# Mutating an antibody Fv against an Alteromonas DUF1090 protein

The target was a DUF1090 family protein from Alteromonas.

Target sequence: MNKTTISLFLFLVSTTTLAKDSFTPSDYACAGIEKRIDHINSRMRAGYSTKEGERLKQELRALKKQRDMCKKKGFAV

Starting Fv, numbered sequentially along its heavy and light chains: VH: QVQLVQSGAEVKKPGASVKVSCKAFGYTSVFSGIHWVRQAPGQGLEWVGWIAMQIDLQRYAQKFQGRVTMTRDTSISTAYMELSRLRSDDTAVYYCARRWDDNTLFDVSWGQGTMVTVSS VL: DIQMTQSPSSVSASVGDRVTIACQASQYVNNNLNWYQQRPGKAPQLLIYKASNLKSGVPSRFSGSGSGTDFTLTINSLQPEDFATYYCQQYLRIPFTFGGGTKLEIK

This is the structural model for those sequences.
């Protein structure tokens, strides 16, 4: 009971963070993920600064994660 | 925050075409796209379609399939919606909206709207 | 197409009142639902995304709840600036349909 009450309070403080991190597949979110991955890979082959490389790699990881979730739910990618 | 600026009002005759532009100021990425939504006078919102900016991809509501074409020019960060074979019931304000969803940030920002009037 | 049914279509309320607006999807949409505010003569503005998440800068008197097919927008302690039309929108499946709107008027 007390842990549930504390978790509810922490959940209210944390809800914005948890909600910001969750991805939900949809026609919009899933359409063209393969093309977006190909775009990022093409840009990485063309050369980039260290800062650009970090951003591109972060975007690629996010897209690959979204692709897996989309496929699991039966959306076209 | 991104700012979207649309082209000015248009008056057209039935059977003509209209092309509305939407320039997006600010940062863009592979996670963003431009949606088009219309609102007839005194009515609600109706989704028309969307176009990605950094890849060749667009999707239209079935109702507009065959009459709408969405394009973009990435060099000036501008999306376009062209609606052909206009009818009087196409009279509406046409909004562009930029939607962004990258797992951590979600946003929808709207242009000011473009009034399109179709009359004899 | 997924139909979005909003109720009520209009409501008259006073400053300080609590207002609840309902939105029902004809098919399951998970949490793929946004709420927008549209003031007269203006473009819509995002209030709530993914059913329950408040957009940055939106006052905490706004809240959203629900998942699946039944969704609620609640405005606690109405302010003069809250008198507007409110729309829900699903974005699970194309076309990304809107509800018919709820006009909130001052009493």
């Amino acid at each position: 009971m007390n842990k549930t009450t504390i978790s509810l309070f922490l959940f209210l403080v944390s809800t914005t963070t948890l909600a910001k991190d969750s991805f939900t597949p949809s026609d919009y979110a899933c359409a063209g993920i393969e093309k977006r991955i190909d775009h990022i890979n093409s840009r990485m082959r063309a050369g980039y600064s260290t800062k650009e490389g970090e951003r591109l790699k972060q975007e690629l990881r996010a897209l690959k994660k979204q692709r897996d979730m989309c496929k699991k739910k039966g959306f076209a990618v | 925050q991104v700012q979207l600026v649309q082209s000015g009002a248009e008056v057209k005759k039935p059977g003509a075409s209209v092309k509305v532009s939407c320039k997006a100021f600010g940062y863009t990425s592979v996670f963003s796209g431009i949606h088009w939504v219309r609102q007839a006078p005194g009515q609600g919102l109706e989704w028309v379609g969307w176009i990605a900016m950094q890849i060749d991809l667009q999707r239209y509501a079935q109702k507009f399939q065959g009459r709408v074409t969405m394009t973009r020019d990435t060099s000036i960060s501008t999306a376009y919606m062209e609606l052909s074979r206009l009818r009087s019931d196409d009279t509406a304000v046409y909004y562009c909206a930029r939607r962004w969803d990258d797992n951590t940030l979600f946003d929808v920002s709207w242009g000011q709207g473009t009034m399109v009037t179709v009359s004899s | 197409d997924i139909q979005m049914t909003q109720s009520p279509s209009s409501v008259s309320a006073s400053v300080g009142d609590r207002v609840t607006i309902a939105c029902q999807a004809s098919q399951y949409v998970n949490n793929n639902l946004n709420w927008y505010q549209q003031r007269p003569g203006k473009a819509p503005q995002l209030l709530i995304y993914k059913a329950s998440n408040l957009k940055s800068g939106v006052p905490s008197r706004f809240s959203g709840s629900g998942s699946g097919t039944d969704f609620t927008l609640t405005i606690n302690s109405l302010q003069p600036e809250d008198f507007a039309t409110y729309y829900c929108q699903q974005y699970l499946r194309i076309p990304f349909t809107f509800g018919g709107g709820t006009k909130l008027e001052i009493k």

Every structure and outcome here reflects how a prediction model saw the interface, and none was measured in a laboratory.

## Candidate 1: heavy Asp101→Phe

Heavy Asp101, in CDR-H3, only grazed target Gln66 in the starting design, which served as the first reference. Replacing it with phenylalanine was predicted to be harmless, and the reference stood. The binder shifted and the ring settled against target Phe23 and Ala29, but the added hydrophobic contact brought no net advantage.

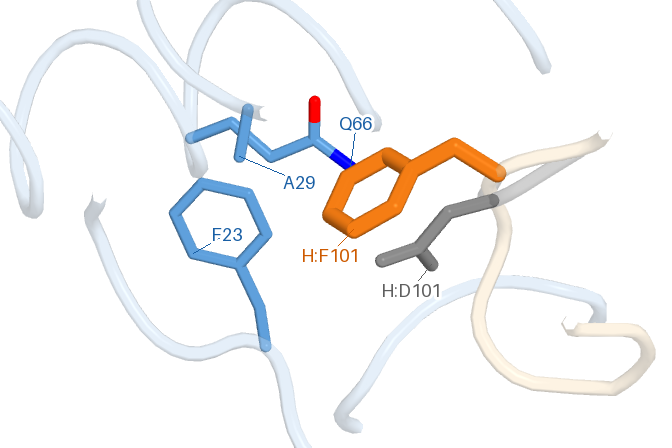
Heavy Asp101→Phe, with the old side chain in gray, the new one in orange, and target Phe23, Ala29 and Gln66 in blue. Throughout, dashed lines are the polar contacts of just the one model drawn; a bond that most other predictions lack is treated as absent in the text.

## Candidate 2: light Asn53→Lys

Light Asn53, in CDR-L2, had no consistent partner on the target. Lysine here was predicted to be harmless and was not carried forward. In a shifted pose, it lay against target Asp21 and formed a salt bridge with it. Such pairs often barely repay the cost of shedding water, which may have applied here.

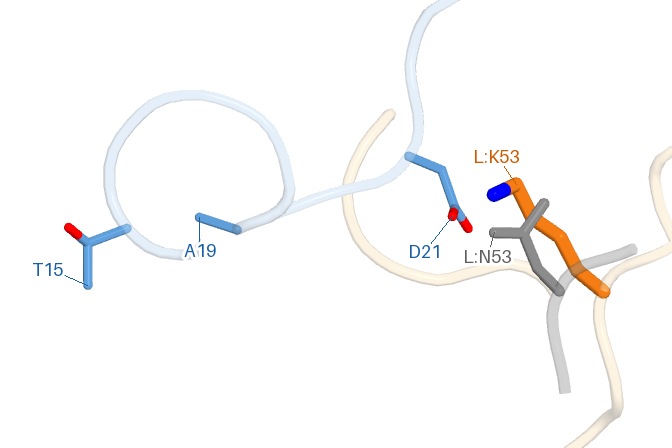
Light Asn53→Lys, shown with target Thr15, Ala19 and Asp21.

## Candidate 3: heavy Trp100→Pro

Heavy Trp100, in CDR-H3, made no lasting contact with the target. The mutation to proline was predicted to be very helpful, and this candidate became the reference.

The binder repositioned, and the proline's backbone hydrogen-bonded to target Tyr28. Heavy Asp101 gained packing and a salt bridge with target Arg36, and heavy Trp50 reached target Ala31. Meanwhile, heavy Val30 stopped packing against target Arg36, and heavy Phe31 left target Leu63. Proline restricts backbone motion, so it may have favored a better-fitting loop shape, although removing the bulky tryptophan could also have mattered.

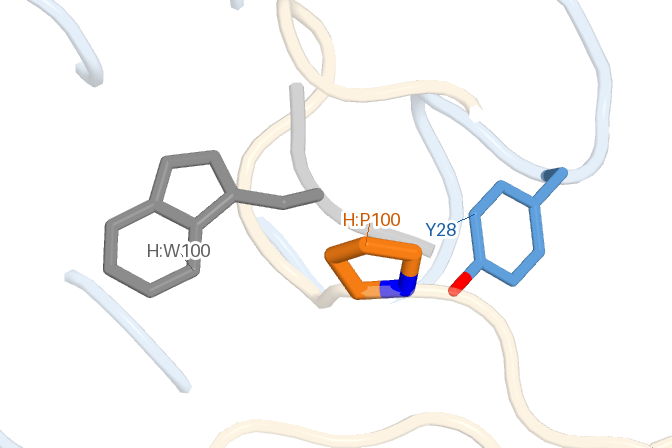
Heavy Trp100→Pro, shown with target Tyr28.

## Candidate 4: heavy Asn103→Asp

In the new reference, heavy Asn103 of CDR-H3 rested against target Phe23 and Ala29 and hydrogen-bonded to the latter's backbone. Aspartate was predicted to be harmful and was set aside. It held no stable target contact, and heavy Ile55 lost its packing against target Gly32 and Arg36. An amide can donate a hydrogen bond whereas a carboxylate cannot, a plausible reason why such similar shapes behaved differently.

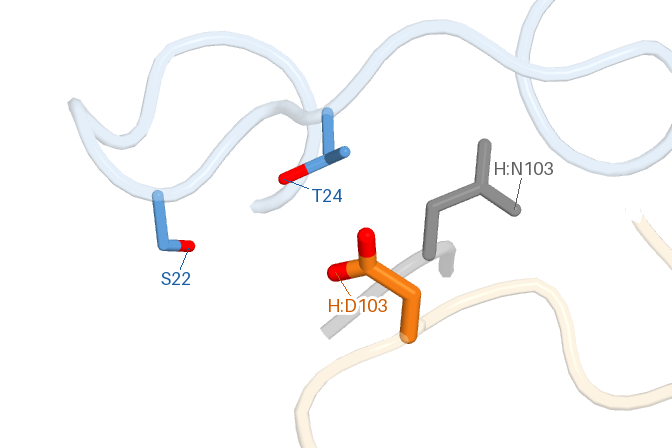
Heavy Asn103→Asp, with the old binder superimposed on the new pose, shown with target Ser22 and Thr24.

## Candidate 5: heavy Arg99→Met

Heavy Arg99, in CDR-H3, lay against target Tyr28 and also bonded to it through its own backbone. The prediction for methionine was harmful, so arginine stayed.

The backbone hydrogen bond survived, but the pose moved, and neither heavy Met99 nor heavy Trp50 packed against target Tyr28. Heavy Asp101 and light Tyr91 now did, while the salt bridge to target Arg36 disappeared. Arginine probably helped organize the residues around the target's tyrosine.

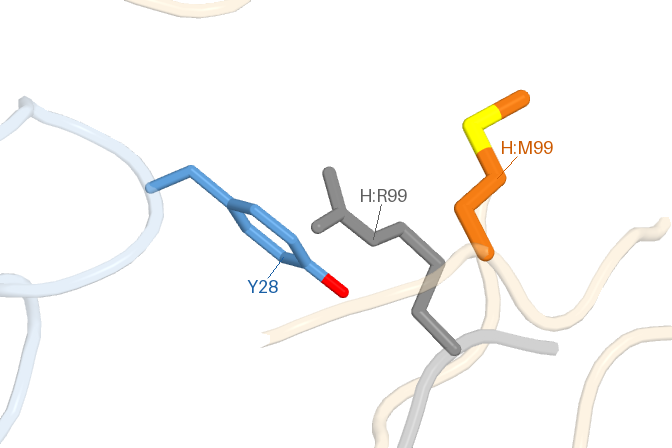
Heavy Arg99→Met, shown with target Tyr28.

## Candidate 6: heavy Trp50→Arg

Heavy Trp50, in CDR-H2, pressed against target Tyr28 and Ala31. Arginine in its place was predicted to be very harmful and was dropped. It still met target Tyr28 but lost Ala31 and brought a positive charge close to target Arg36. The backbone hydrogen bond from heavy Asp56 to target Lys35 also vanished. Charge repulsion and the loss of a broad aromatic face probably both contributed.

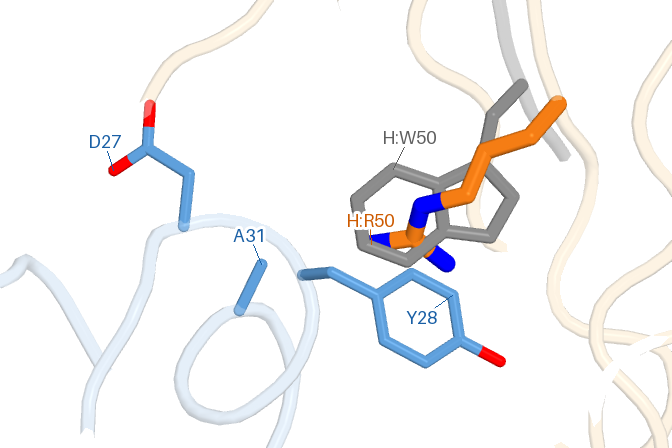
Heavy Trp50→Arg, shown with target Asp27, Tyr28 and Ala31.

## Candidate 7: light Arg93→Leu

Light Arg93, in CDR-L3, formed a salt bridge with target Asp27 and leaned on target Phe75. Leucine was predicted to be harmless, leaving the reference unchanged. It only brushed those two residues, while heavy Asp101 gained a hydrogen bond to target Tyr28. Either the salt bridge contributed little or the new bond offset its loss.

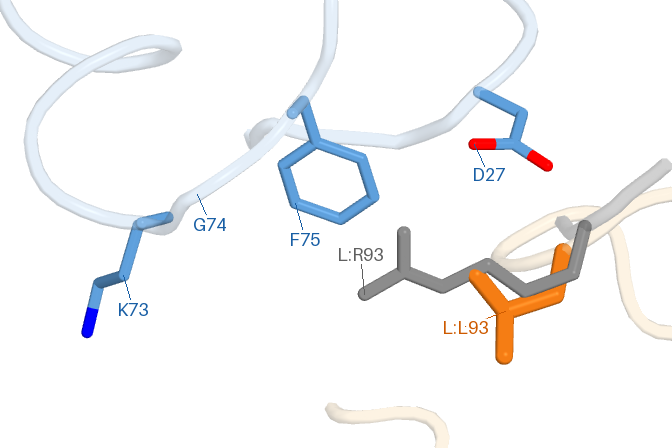
Light Arg93→Leu, shown with target Asp27, Lys73, Gly74 and Phe75.

## Candidate 8: heavy Ile55→Asn

Heavy Ile55, in CDR-H2, covered target Gly32, Lys35 and Arg36. The change to asparagine was predicted to be harmful and was not kept. Of that packing, only the contact with target Lys35 remained. Despite some gains elsewhere, heavy Asp56, Arg99 and Pro100 lost their backbone hydrogen bonds to the target. A branched nonpolar group probably suited the surface formed by glycine and the carbon stems of lysine and arginine better than an amide did.

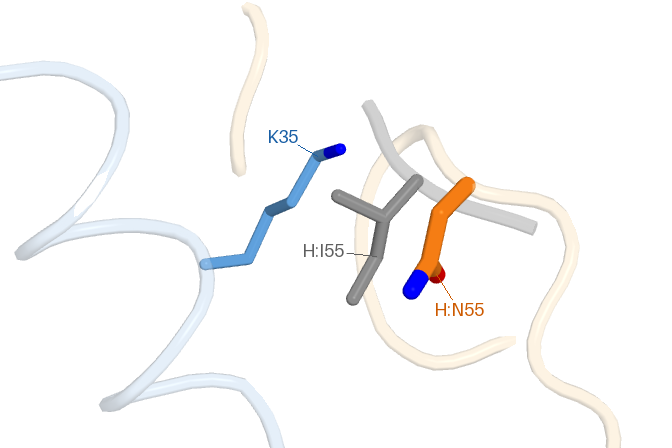
Heavy Ile55→Asn, with the old binder superimposed on the new pose, shown with target Lys35.

## Candidate 9: heavy Asp101→Gln

Heavy Asp101 now sat against target Arg36 and formed a salt bridge with it. Glutamine was predicted to be helpful, and this candidate replaced the reference.

The new residue packed against target Tyr28 and Arg36 and hydrogen-bonded to the backbone of target Tyr28 and Ala31. Heavy His35 gained a hydrogen bond to target Tyr28 as heavy Pro100 lost its own. Glutamine's reach and ability to donate hydrogen bonds apparently outweighed the lost charge pair. The phenylalanine side chain tried earlier could offer no such bonds, though it was tested before heavy Pro100 was present.

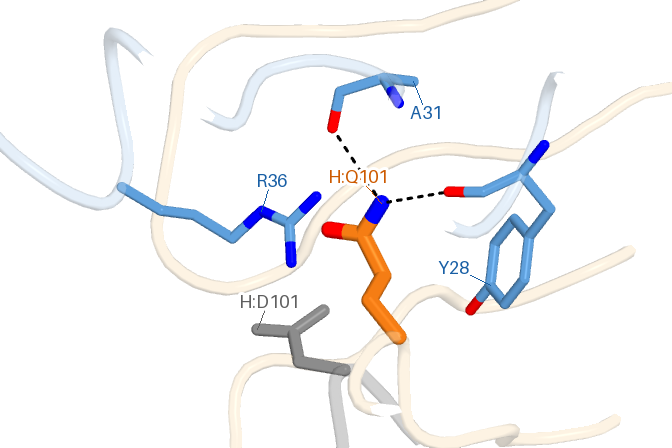
Heavy Asp101→Gln, shown with target Tyr28, Ala31 and Arg36.

## Candidate 10: light Asn31→Asp

Light Asn31, in CDR-L1, hydrogen-bonded to target Thr24. Exchanging its amide for a carboxylate was predicted to be harmless, and the reference held. Aspartate kept only a faint contact with the threonine, suggesting that the original bond mattered little.

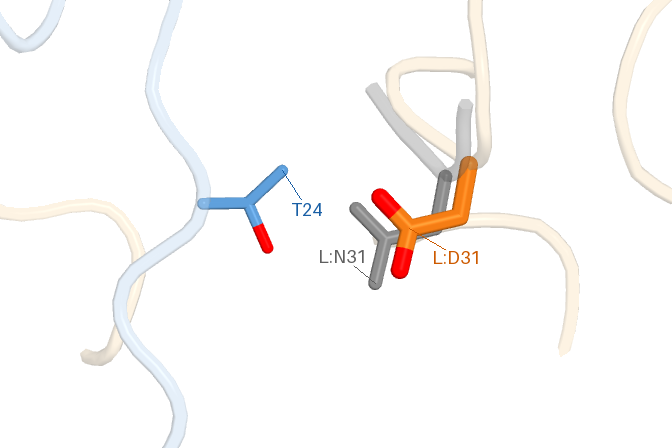
Light Asn31→Asp, shown with target Thr24.

## Candidate 11: light Ser56→Tyr

Light Ser56, in CDR-L2, had no regular contact with the target. Tyrosine came out as harmless in the prediction and was not adopted. Even this much larger side chain found no partner, probably because the position lay outside the binding surface.

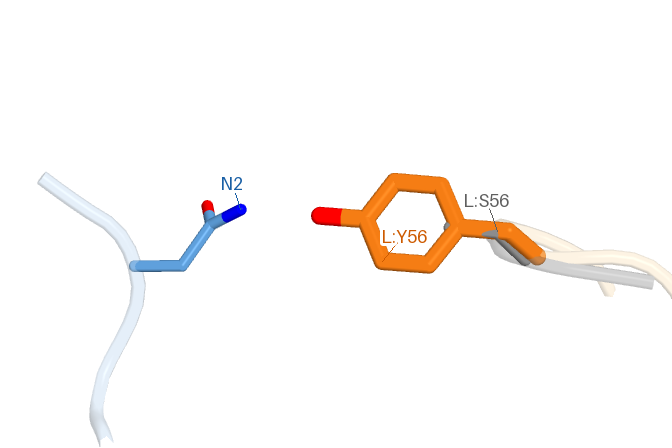
Light Ser56→Tyr, shown with target Asn2.

## Candidate 12: light Asn31→Leu

Light Asn31, still hydrogen-bonded to target Thr24 in the reference, was next changed to leucine. The mutation was predicted to be harmless, and asparagine remained. Leucine made no persistent target contact. With both a charged and a nonpolar replacement tolerated, the hydrogen bond appeared dispensable.

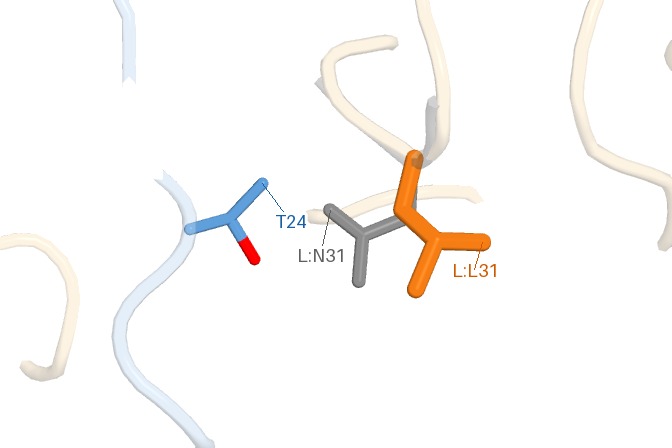
Light Asn31→Leu, shown with target Thr24.

## Candidate 13: heavy Leu57→Val

Heavy Leu57, in CDR-H2, rested on target Ala31. Shortening it to valine was predicted to be harmless and did not alter the reference. Valine merely skimmed target Ala31, Gly32 and Lys35, so close packing seemed less important here than at nearby heavy Ile55.

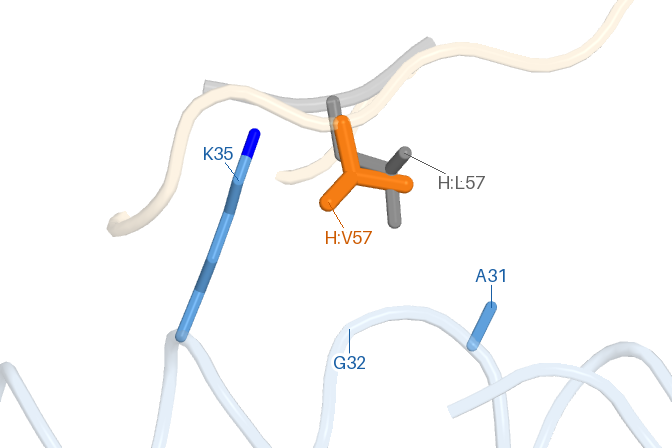
Heavy Leu57→Val, shown with target Ala31, Gly32 and Lys35.

## Candidate 14: light Tyr91→Phe

Light Tyr91, in CDR-L3, made glancing contact with target Ser26, Asp27 and Tyr28. Phenylalanine, which keeps the ring without the hydroxyl, was predicted to be harmless and was not retained. It brushed only target Ser26. The hydroxyl apparently added little.

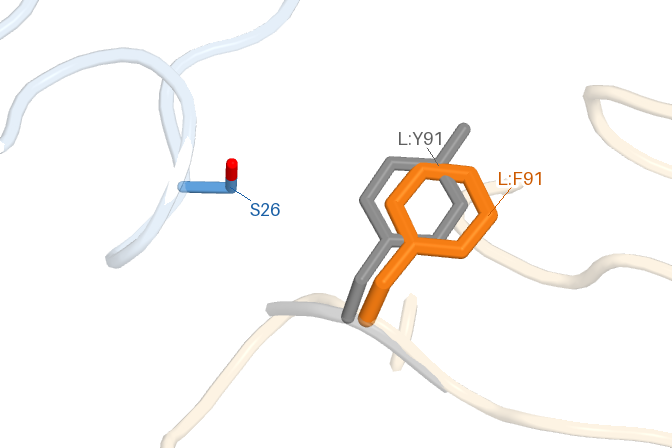
Light Tyr91→Phe, shown with target Ser26.

## Candidate 15: light Ser56→Gly

Light Ser56, still without a stable target partner, was mutated to glycine. The predicted effect was harmless, so the reference stayed. Glycine did not engage the target either, although light Lys50 gained packing against target Asp21. Together with the tyrosine result, this suggested that side-chain size mattered little here.

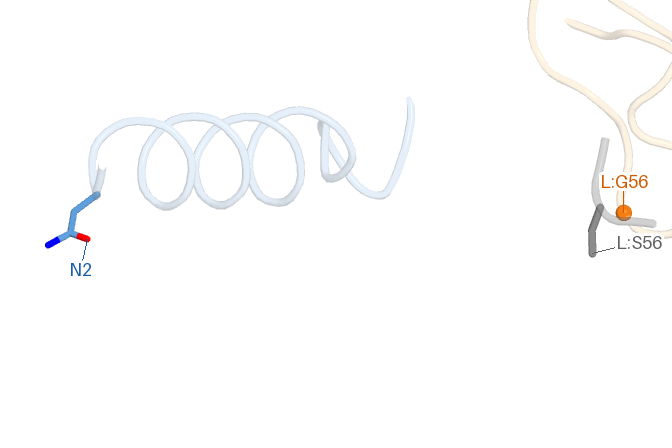
Light Ser56→Gly, shown with target Asn2.

## Candidate 16: light Tyr91→Asp

Light Tyr91, with its marginal contacts to target Ser26, Asp27 and Tyr28, was this time replaced by aspartate. The mutation was predicted to be helpful and was carried into a new reference.

Aspartate itself only grazed target Ser26, so its own contacts did not explain the gain. Elsewhere, heavy Gln101 gained a hydrogen bond to target Arg36, heavy Asp102 gained one to target Gln66, and heavy Asn103 packed against target Thr24. Heavy His35 lost its hydrogen bond to target Tyr28. Since phenylalanine had made no difference, removing the ring or adding a charge may have let CDR-H3 settle more favorably.

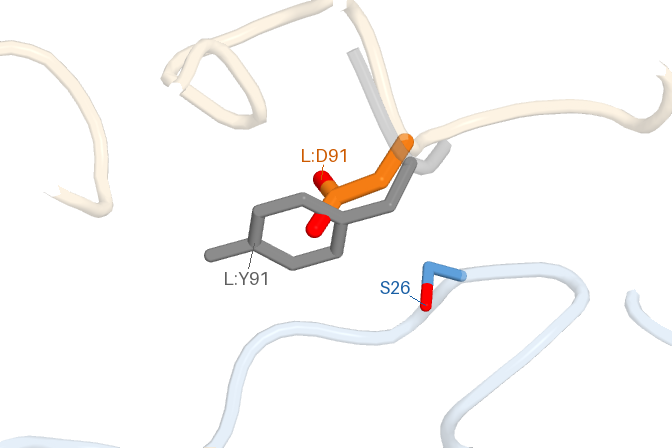
Light Tyr91→Asp, shown with target Ser26.

## Candidate 17: light Tyr49→Arg

Light Tyr49, a framework residue, lay against target Asp21 and hydrogen-bonded to it. Arginine was predicted to be harmless, and tyrosine was kept. The arginine formed a salt bridge with target Asp21, and light Asn53 gained a hydrogen bond to the same residue. One polar arrangement seemed to have replaced another of similar worth.

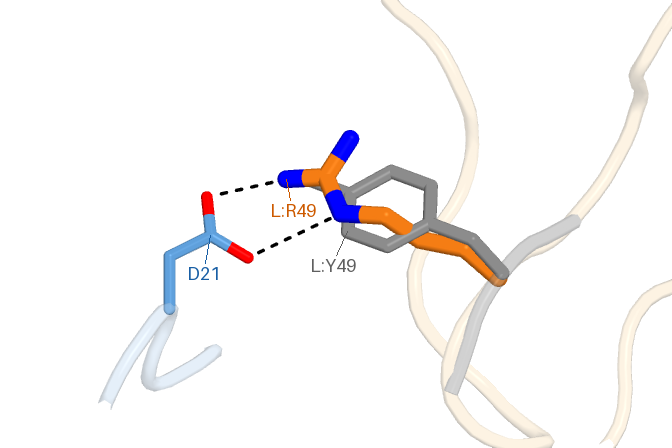
Light Tyr49→Arg, shown with target Asp21.

## The best design and what the predictions favored

Candidate 16 was the best overall, combining heavy Trp100→Pro, heavy Asp101→Gln and light Tyr91→Asp. It was predicted to be far better than the starting design, and its interface was modelled with confidence.

Final Fv: VH: QVQLVQSGAEVKKPGASVKVSCKAFGYTSVFSGIHWVRQAPGQGLEWVGWIAMQIDLQRYAQKFQGRVTMTRDTSISTAYMELSRLRSDDTAVYYCARRPQDNTLFDVSWGQGTMVTVSS VL: DIQMTQSPSSVSASVGDRVTIACQASQYVNNNLNWYQQRPGKAPQLLIYKASNLKSGVPSRFSGSGSGTDFTLTINSLQPEDFATYYCQQDLRIPFTFGGGTKLEIK

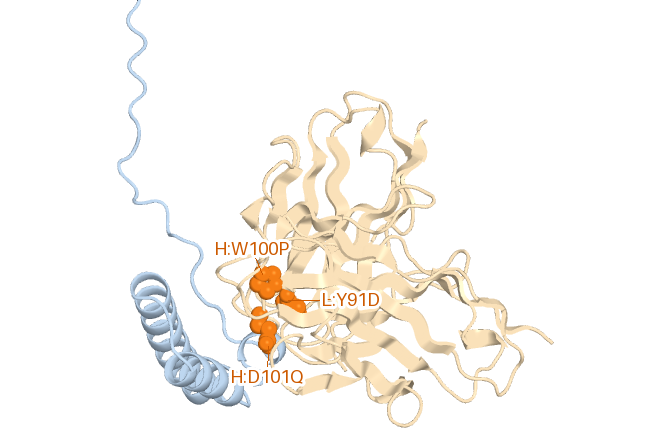
The whole final complex, with the target in pale blue, the binder in pale orange and the side chains that differ from the start as orange spheres.

The predictions favored a binder that surrounded target Tyr28 and covered the stretch from target Ala31 to Arg36. Heavy Gly33, His35, Trp50, Arg99 and Gln101 all met that tyrosine, as did light Phe96. Among the variants tried, the heavy chain did best with a broad aromatic at 50, a branched hydrophobe at 55, arginine at 99, proline at 100, and neutral amides able to bond to the target's backbone at 101 and 103.

On the light chain, aspartate was favored over an aromatic ring at 91, probably for indirect reasons. Light Leu92, Ile94 and Phe96 held target Asp27, and heavy Phe31 lay against target Arg36, His39, Ile40 and Glu59, but their preferences went untested. Light positions 31, 49, 53, 56 and 93 and heavy position 57 tolerated the replacements tried, and making or breaking a light-chain salt bridge changed little.

The changes to avoid, as predicted, were all in the heavy chain: a positive charge at 50 near target Arg36, a small polar residue at 55, methionine in place of Arg99, and a carboxylate in place of the amide at 103.